The target is Viral A-type inclusion protein from Hymenobacteraceae: MKNPLLPLLSLVLLGAACAPSPEKKVELLQQEVMALHDSAMANMGTLYSNRKQLTYLRDSVQVQDTLARQSLTTGITHLVKADEEMMQWMRAYRAPEGKPAPEALQYLQQEKEKIAQVQESITQSLRAADSLNTLYSNTPK

The starting binder is an antibody Fv: VH: QVQLQESGPGLVKPSQTLSLTCSFSGFSLSDDLTGEGWIRQPSGKGLEWLAHIIDDRFKSYNPSLKSRLTISKDTSKNQVSLKITSVTAADTAVYFCAHAKYNHLIFYYWGQGTLVTVSS VL: DIQMTQSTSSLSASVGDRVTITCRASQSINGVLNWYQQKPGKAVKLLIYYADDLQSGVPSRFSGSGSGTDYTLTISSLQQEDFATYFCQQSYSIPLTFGQGTKLEIK

Predicted complex (target, then binder):
């Protein structure tokens, strides 16, 4: 009568690939979306400052210089549109509360892409404003 | 005319939760994308920004205090609230609420402030 | 975090004087700087936003200027009611930060 004691090596080493839970993935992706929101929001003051500067320049160029006035108006319009796109995103965004994790992840990935496009619109409008400011600002006196 | 009025407990014991409320008149918090914040000032010291809220989706907190702060907005009562947990004497200050537009974080209108003292 | 420095903590002047108060940011804030006035027991009052825009109802003797990291608030002819503490504040990035304040005392 021998030895019943064989501890079975429990091989439930279930490939615990340290992947975060679906709920943790949702949390992390929502943090990424909000980080992009915060970055875009930080530029809103800069959009206003550049709009003010380009308006000043436009009002300072000679009336007959229609190309300068049109270029400055286009730059102002791009700054205003970037601001409006940010507002539209903020109005439309909803936290995906109560949704299953796969649906929440898909929604948040889509919103991440949208806010990234808003940030790109902001960046492009500011680059255009910088170029216009360089072109039409007076040299140091 | 926009007016803001802070309401708070006056005296809070250490380790308790401090609750503050700001009531708005002359302006509706249900207007789209308005922003409100809380700022405090310890006696004889500078101003410290605590938190800002547009709504339940968009809240920002001072990172040095974030784990203890909760900001909320109740548009049906036209009120914004702040809670600070686990208070100490370092939380003794005058607390101000303020109104800003969402896109610039410029505090256009402030309340008169309410003193909160944390003492045993 | 962006540090805001008001190098002068206290300043004495007489009624009628031109007064300047300075504020420096630890990095460029592209003109996204505001000025506030604080009197004891009163609500804080916005004076200037975006470096040089005068808030509605603020007397024209107040003006702001500056860019990049260096900003100033000017009172062109000091009045008795201008006795107060003045704070600059950047709204360029979170966390929002204030200068330490400059207390203006009237001789």
């Amino acid at each position: 009568m021998k030895n019943p004691l064989l501890p079975l090596l429990s091989l439930v080493l279930l490939g615990a690939a340290c992947a975060p839970s679906p709920e943790k993935k949702v949390e992390l992706l929502q943090q990424e979306v909000m980080a992009l929101h915060d970055s875009a929001m930080a530029n809103m003051g800069t959009l206003y400052s550049n709009r003010k500067q380009l308006t000043y320049l436009r009002d300072s160029v000679q009336v007959q210089d229609t190309l300068a006035r049109q270029s400055l108006t286009t730059g102002i319009t791009h700054l205003v549109k970037a601001d409006e796109e940010m507002m539209q995103w903020m109005r439309a965004y909803r936290a995906p509360e109560g949704k299953p994790a796969p649906e929440a992840l898909q929604y948040l990935q889509q919103e991440k892409e949208k806010i990234a496009q808003v940030q790109e619109s902001i960046t492009q409008s500011l680059r255009a404003a910088d170029s216009l400011n360089t072109l039409y600002s007076n040299t140091p006196k | 005319q926009v007016q803001l009025q802070e309401s708070g407990p006056g005296l809070v014991k250490p380790s308790q939760t401090l609750s503050l409320t700001c009531s708005f008149s002359g302006f509706s918090l249900s207007d789209d994308l308005t922003g409100e914040g809380w700022i405090r000032q310890p006696s004889g010291k500078g101003l410290e920004w605590l938190a800002h809220i547009i709504d339940d989706r968009f809240k920002s907190y001072n990172p040095s205090l974030k784990s203890r702060l909760t900001i909320s907005k109740d548009t049906s009562k036209n009120q914004v609230s702040l809670k600070i947990t686990s208070v100490t004497a370092a939380d003794t200050a005058v607390y101000f609420c303020a109104h800003a537009k969402y896109n610039h974080l410029i505090f256009y209108y402030w309340g008169q402030g309410t003193l909160v003292t944390v003492s045993s | 975090d962006i540090q805001m420095t008001q190098s002068t903590s206290s300043l004495s002047a007489s009624v009628g004087d031109r007064v300047t108060i300075t504020c420096r940011a630890s990095q460029s804030i592209n003109g996204v700087l505001n000025w506030y006035q604080q009197k004891p027991g009163k609500a804080v009052k916005l004076l200037i936003y975006y470096a040089d825009d005068l808030q509605s109802g603020v007397p024209s003797r107040f003006s702001g200027s500056g860019s990049g990291t260096d900003y100033t608030l000017t009172i062109s002819s000091l009045q008795q009611e201008d006795f107060a503490t003045y704070f600059c504040q950047q709204s360029y990035s979170i966390p929002l930060t204030f200068g330490q304040g400059t207390k203006l005392e009237i001789k």

The site is mostly helical, with a methionine-rich patch flanked by Y48 and K52 and by a stretch from R91 to R94. Numbering is sequential along each chain, and residues without a chain label are the target's. All structures and outcomes are predictions, untested by experiment. Each mutant is compared with the parent sequence, the best design so far, and its substitutions carry forward only if it is favored.

What happens with heavy-chain R57E and N103Y plus light-chain G31N? The arginine hydrogen-bonds to the backbone of M90, R91 and Y93, the original asparagine touches M44, and the glycine grazes S49.

The mutant is predicted to destabilize the complex. Tyrosine adds M41 and M87, but glutamate bonds to the A95 backbone instead, perhaps a poor trade.

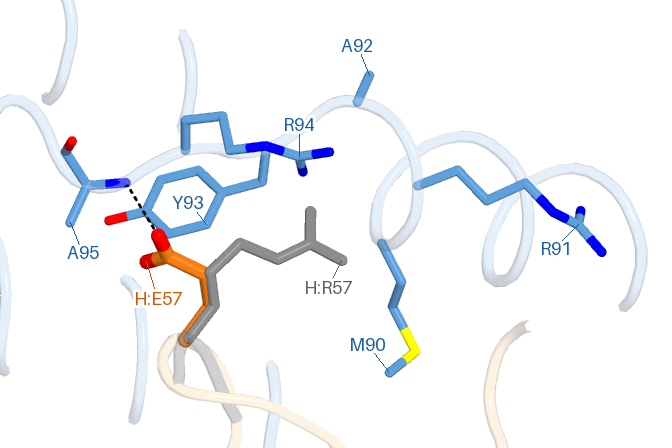
Heavy-chain R57E is shown with M90 through A95, the old side chain gray, the new orange and the target blue. In every panel, a dashed line is a polar contact in that particular model; the discussion ignores those that don't recur across predictions.

How do heavy-chain L29E and D31T fare with light-chain G31N? Neither heavy-chain residue has a steady contact, and the glycine grazes S49.

They bring a predicted gain and are kept. Threonine makes a backbone hydrogen bond with R91 and heavy-chain I54 meets M90, which may outweigh heavy-chain D32 no longer packing against R91.

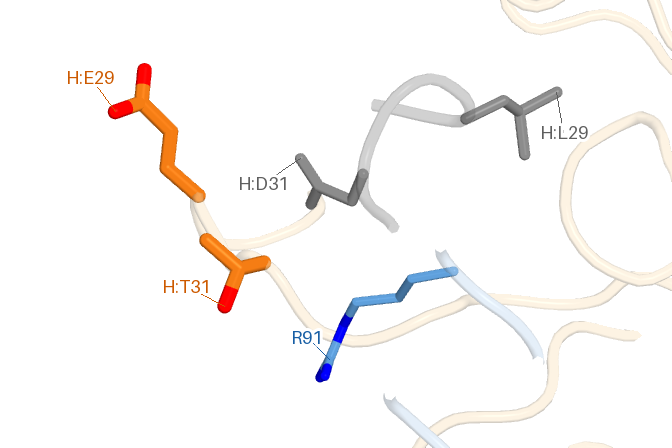
Heavy-chain D31T and L29E appear with R91, the old binder overlaid on the new pose.

What about heavy-chain D55E, Y102W and L105F? The aspartate has no steady contact, the tyrosine brushes M87, and the leucine rests on M41.

The calculation favors this mutant, which becomes the parent sequence. Tryptophan covers M44, D83, M86, M87 and M90, phenylalanine keeps M41, and glutamate stays unengaged. Flexible methionines mold well around a broad aromatic ring, a plausible but unisolated cause.

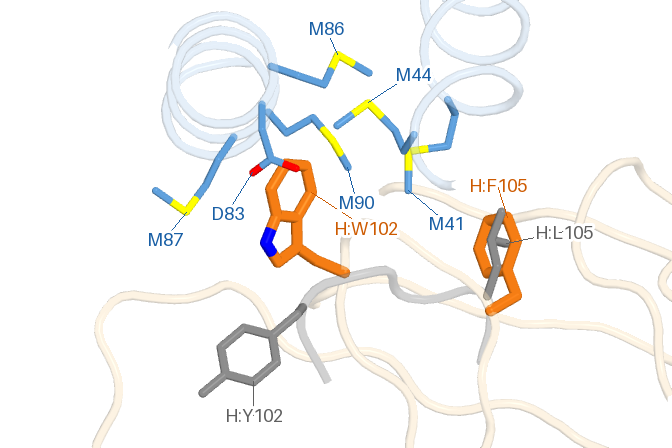
Heavy-chain Y102W and L105F are shown with M41, M44, D83, M86, M87 and M90.

What follows from heavy-chain L33Y with light-chain Y50W and D52H? The leucine lies against M87, M90 and R91. The original tyrosine touches G45 and Y48 and makes a backbone hydrogen bond with K52, the aspartate's salt-bridge partner.

The predicted loss is large, and no reliable pose emerges. Crowding by larger rings and removal of the negative charge are possible causes.

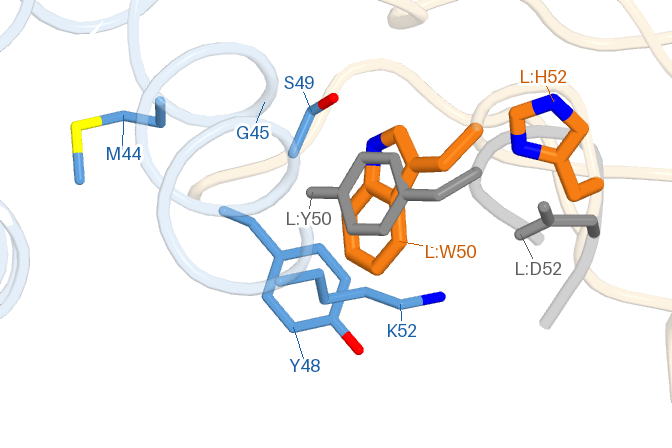
Light-chain Y50W and D52H appear with G45, Y48 and K52.

How do light-chain N30S, Y50L and D52E compare? The asparagine makes a backbone hydrogen bond with S49, the tyrosine engages G45, Y48 and K52, and the aspartate pairs with K52.

They are disfavored. Serine and glutamate preserve their predecessors' bonds, but leucine retains only Y48. Light-chain D53 also loses its bond to Y48 and heavy-chain packing thins, suggesting a generally looser fit.

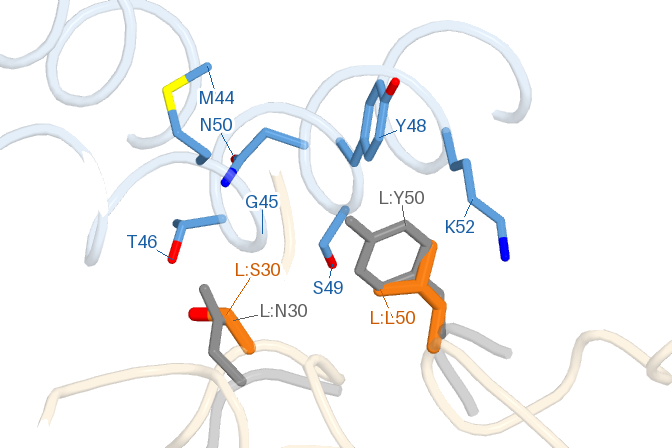
Light-chain Y50L and N30S are drawn with G45, Y48, S49 and K52.

And heavy-chain T34S and I106F with light-chain Y50M? Only the tyrosine has steady contacts, again with G45, Y48 and K52.

This mutant is predicted to stabilize the complex and becomes the parent sequence. Methionine reproduces those contacts, the other two make none, and heavy-chain W102 loses D83. The contacts do not explain the gain.

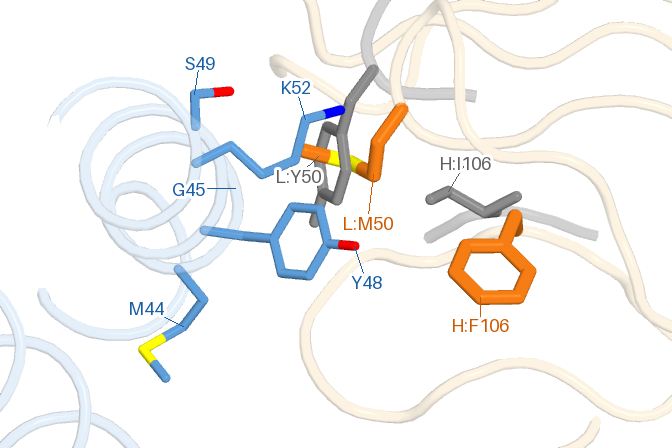
Light-chain Y50M and heavy-chain I106F are shown with G45, Y48 and K52.

What do heavy-chain T31Q and I54Y do alongside light-chain V32T? The old residues contact R91, M90 and G45, respectively.

The result is a predicted loss. The R91 and G45 contacts survive and heavy-chain W102 regains D83, but tyrosine only skims M90, where its ring may fit less well than isoleucine.

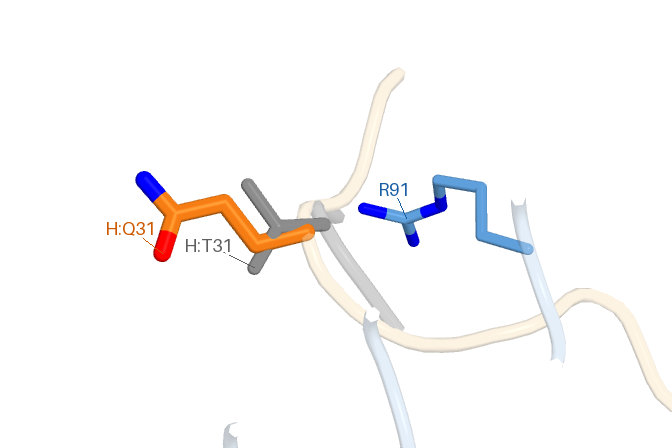
Heavy-chain T31Q appears beside R91.

What comes of heavy-chain L33I and R57S with light-chain D52K? The leucine touches M87, M90 and R91, the arginine bonds to target backbone, and the aspartate pairs with K52.

The calculation strongly disfavors them and cannot place the binder with confidence. Serine is probably too short to replace arginine, and lysine may repel K52.

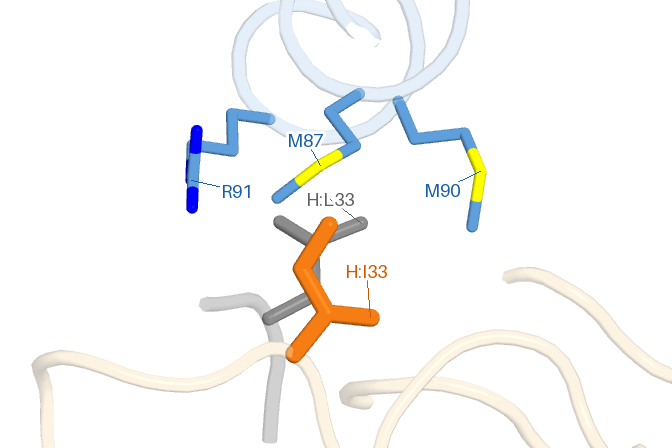
Heavy-chain L33I is drawn with M87, M90 and R91.

How do heavy-chain F58L and N103D fare with light-chain Y92W? The phenylalanine sits among M34, H37, W89, M90 and Y93, the asparagine touches M44 and hydrogen-bonds to D83, and the tyrosine grazes A42 and T46.

A large predicted loss follows. Leucine keeps the same neighbors and tryptophan rests on A42, but the D83 bond disappears, as does the backbone bond between light-chain M50 and K52. Charged aspartate cannot donate a side-chain hydrogen bond, and leucine may underfill the pocket.

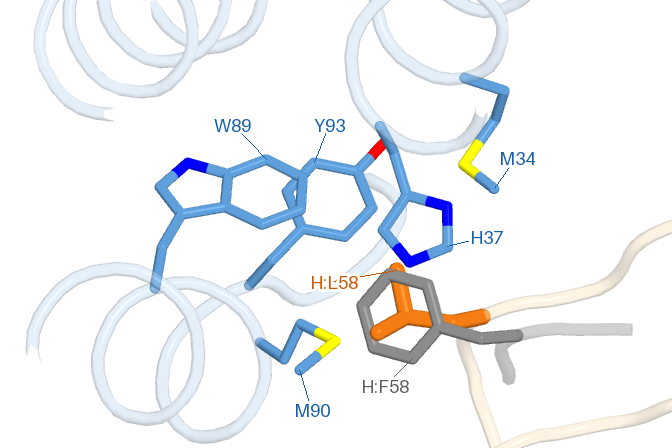
Heavy-chain F58L is shown among M34, H37, W89, M90 and Y93.

What if heavy-chain N103E joins light-chain M50Y and Y92A? The asparagine engages M44 and D83, the methionine meets G45, Y48 and K52, and the outgoing tyrosine brushes A42 and T46.

The combination is predicted to destabilize the complex. Glutamate touches M44 but puts negative charge beside D83, a likely repulsion. The restored tyrosine holds only Y48 and alanine has no steady partner, though heavy-chain H104 gains G45.

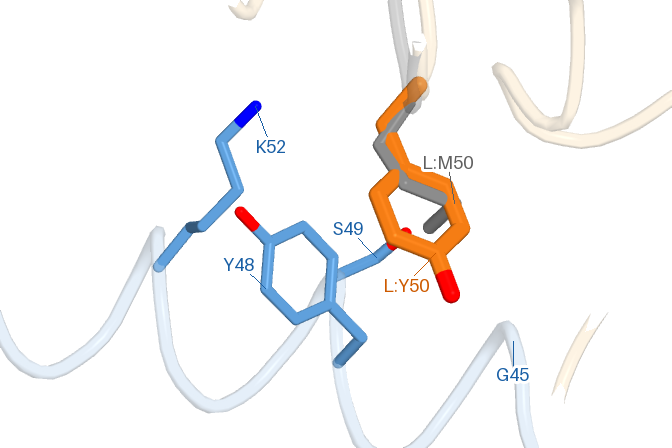
Light-chain M50Y appears with G45, Y48, S49 and K52.

What about heavy-chain F58L and N103M with light-chain N30S? The phenylalanine occupies the pocket by W89, the heavy-chain asparagine engages M44 and D83, and the light-chain asparagine bonds to T46 and S49.

This mutant is strongly disfavored. Leucine keeps its neighbors, methionine shifts to M41 and M90, and serine loses both bonds. Heavy-chain W102 loses M41, M44 and M86, possibly displaced by the new methionine.

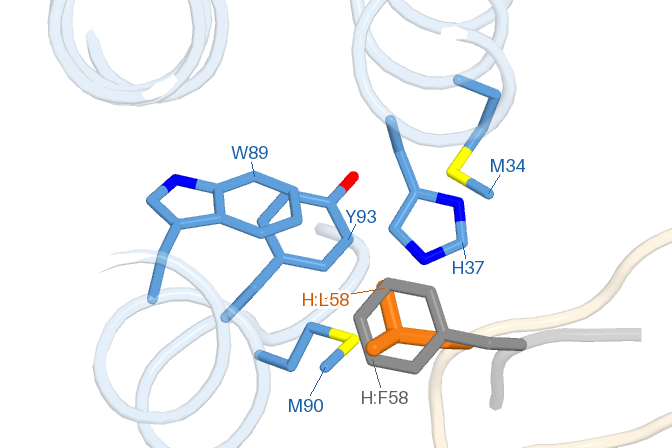
Heavy-chain F58L is drawn with M34, H37, W89, M90 and Y93.

How does heavy-chain R57K do with light-chain N30L and Y49L? The arginine bonds to target backbone and lies against R94, the asparagine bonds to T46 and S49, and the framework tyrosine skims Y48.

It gives a predicted loss. Lysine keeps the backbone bonds but loses the R94 packing while staying near that like charge. Light-chain L49 meets Y48, and light-chain L30 keeps S49 but forfeits T46. Either missing contact could matter.

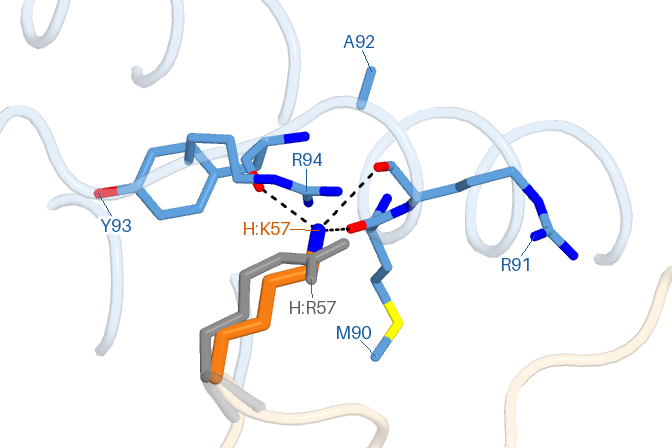
Heavy-chain R57K is shown with M90 through R94.

What happens with heavy-chain R57S and light-chain N31Y and Y49R? The original arginine holds the backbone of M90, R91 and Y93, while the light-chain residues lightly touch S49 and Y48.

They are predicted to destabilize the complex greatly. Serine merely brushes Y93, the new tyrosine grazes S49 and Q53, and the new arginine finds no steady partner. The lost backbone bonds are the likeliest cause.

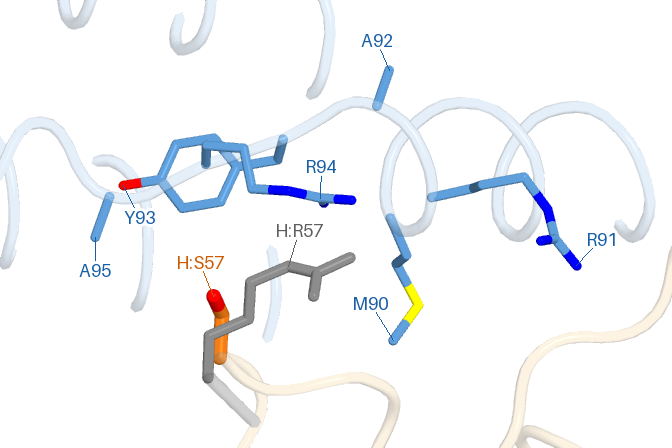
Heavy-chain R57S appears with M90 through A95.

What do heavy-chain T31N, F58P and W102Y produce? The threonine bonds with R91, the phenylalanine fills its pocket, and the tryptophan spans M41, M44, M86, M87 and M90.

The predicted loss is large. Asparagine only grazes M87 and R91, proline retains just M34, and tyrosine bonds to H37 while touching M41 and M90. Heavy-chain N103 also loses its D83 bond. Reduced hydrophobic coverage probably contributes.

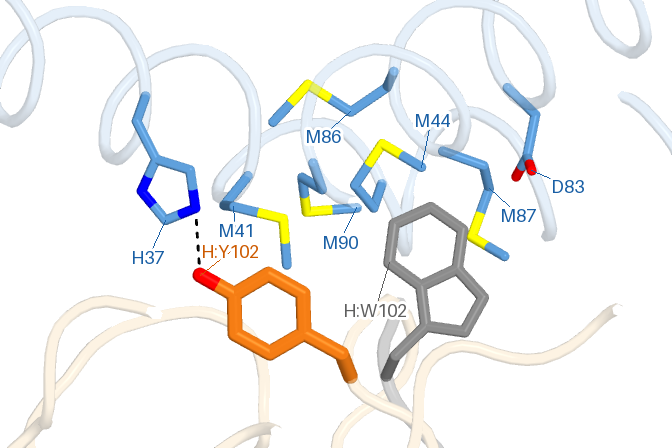
Heavy-chain W102Y is drawn with H37, D83 and the surrounding target methionines.

How do heavy-chain T31W and F58E fare with light-chain Y49L? The threonine bonds with R91, the phenylalanine nestles beside W89 and Y93, and the tyrosine skims Y48.

The calculation strongly disfavors them, yielding no dependable pose. Putting a charge in a largely hydrophobic pocket is one plausible reason.

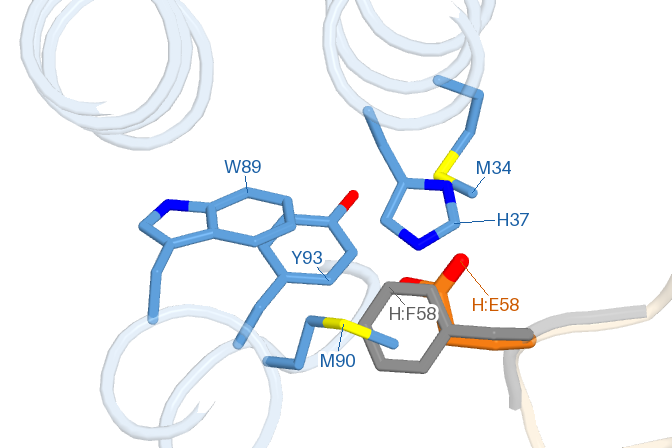
Heavy-chain F58E is overlaid on the parent sequence's pose with M34, H37, W89, M90 and Y93.

Which design is best overall? It carries heavy-chain L29E, D31T, T34S, D55E, Y102W, L105F and I106F with light-chain G31N and Y50M, for a large predicted gain over the start and a confidently modelled interface.

Its sequence is: VH: QVQLQESGPGLVKPSQTLSLTCSFSGFSESTDLSGEGWIRQPSGKGLEWLAHIIEDRFKSYNPSLKSRLTISKDTSKNQVSLKITSVTAADTAVYFCAHAKWNHFFFYYWGQGTLVTVSS VL: DIQMTQSTSSLSASVGDRVTITCRASQSINNVLNWYQQKPGKAVKLLIYMADDLQSGVPSRFSGSGSGTDYTLTISSLQQEDFATYFCQQSYSIPLTFGQGTKLEIK

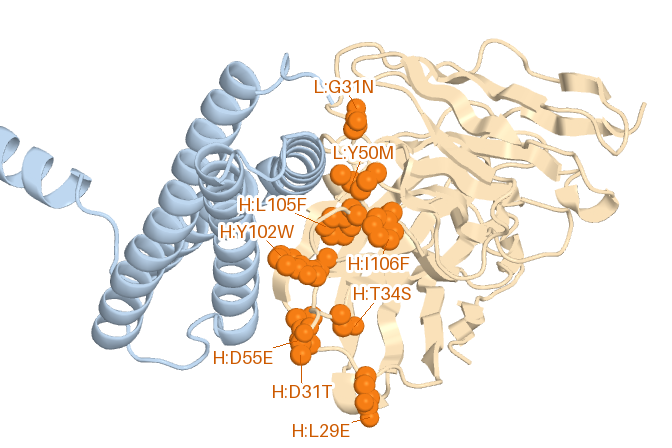
The final complex shows the target in pale blue, the binder in pale orange and the substituted side chains as orange spheres.

What does this target want from a binder? Substitutions come in groups, so individual roles are inferred. The predictions favor aromatic rings at heavy-chain W102, over the methionines, and heavy-chain F58, in the pocket by W89, supported by hydrophobic heavy-chain L33, I54 and F105. They also favor hydrogen-bond donors: heavy-chain R57 for the target backbone, heavy-chain N103 for D83 and light-chain N30 for T46. Light-chain M50 covers G45 and Y48, while acidic light-chain D52 and D53 pair with K52.

The calculation disfavors mutants that replace heavy-chain R57, shrink or charge heavy-chain F58, put an acid beside D83, or remove the negative charge of light-chain D52.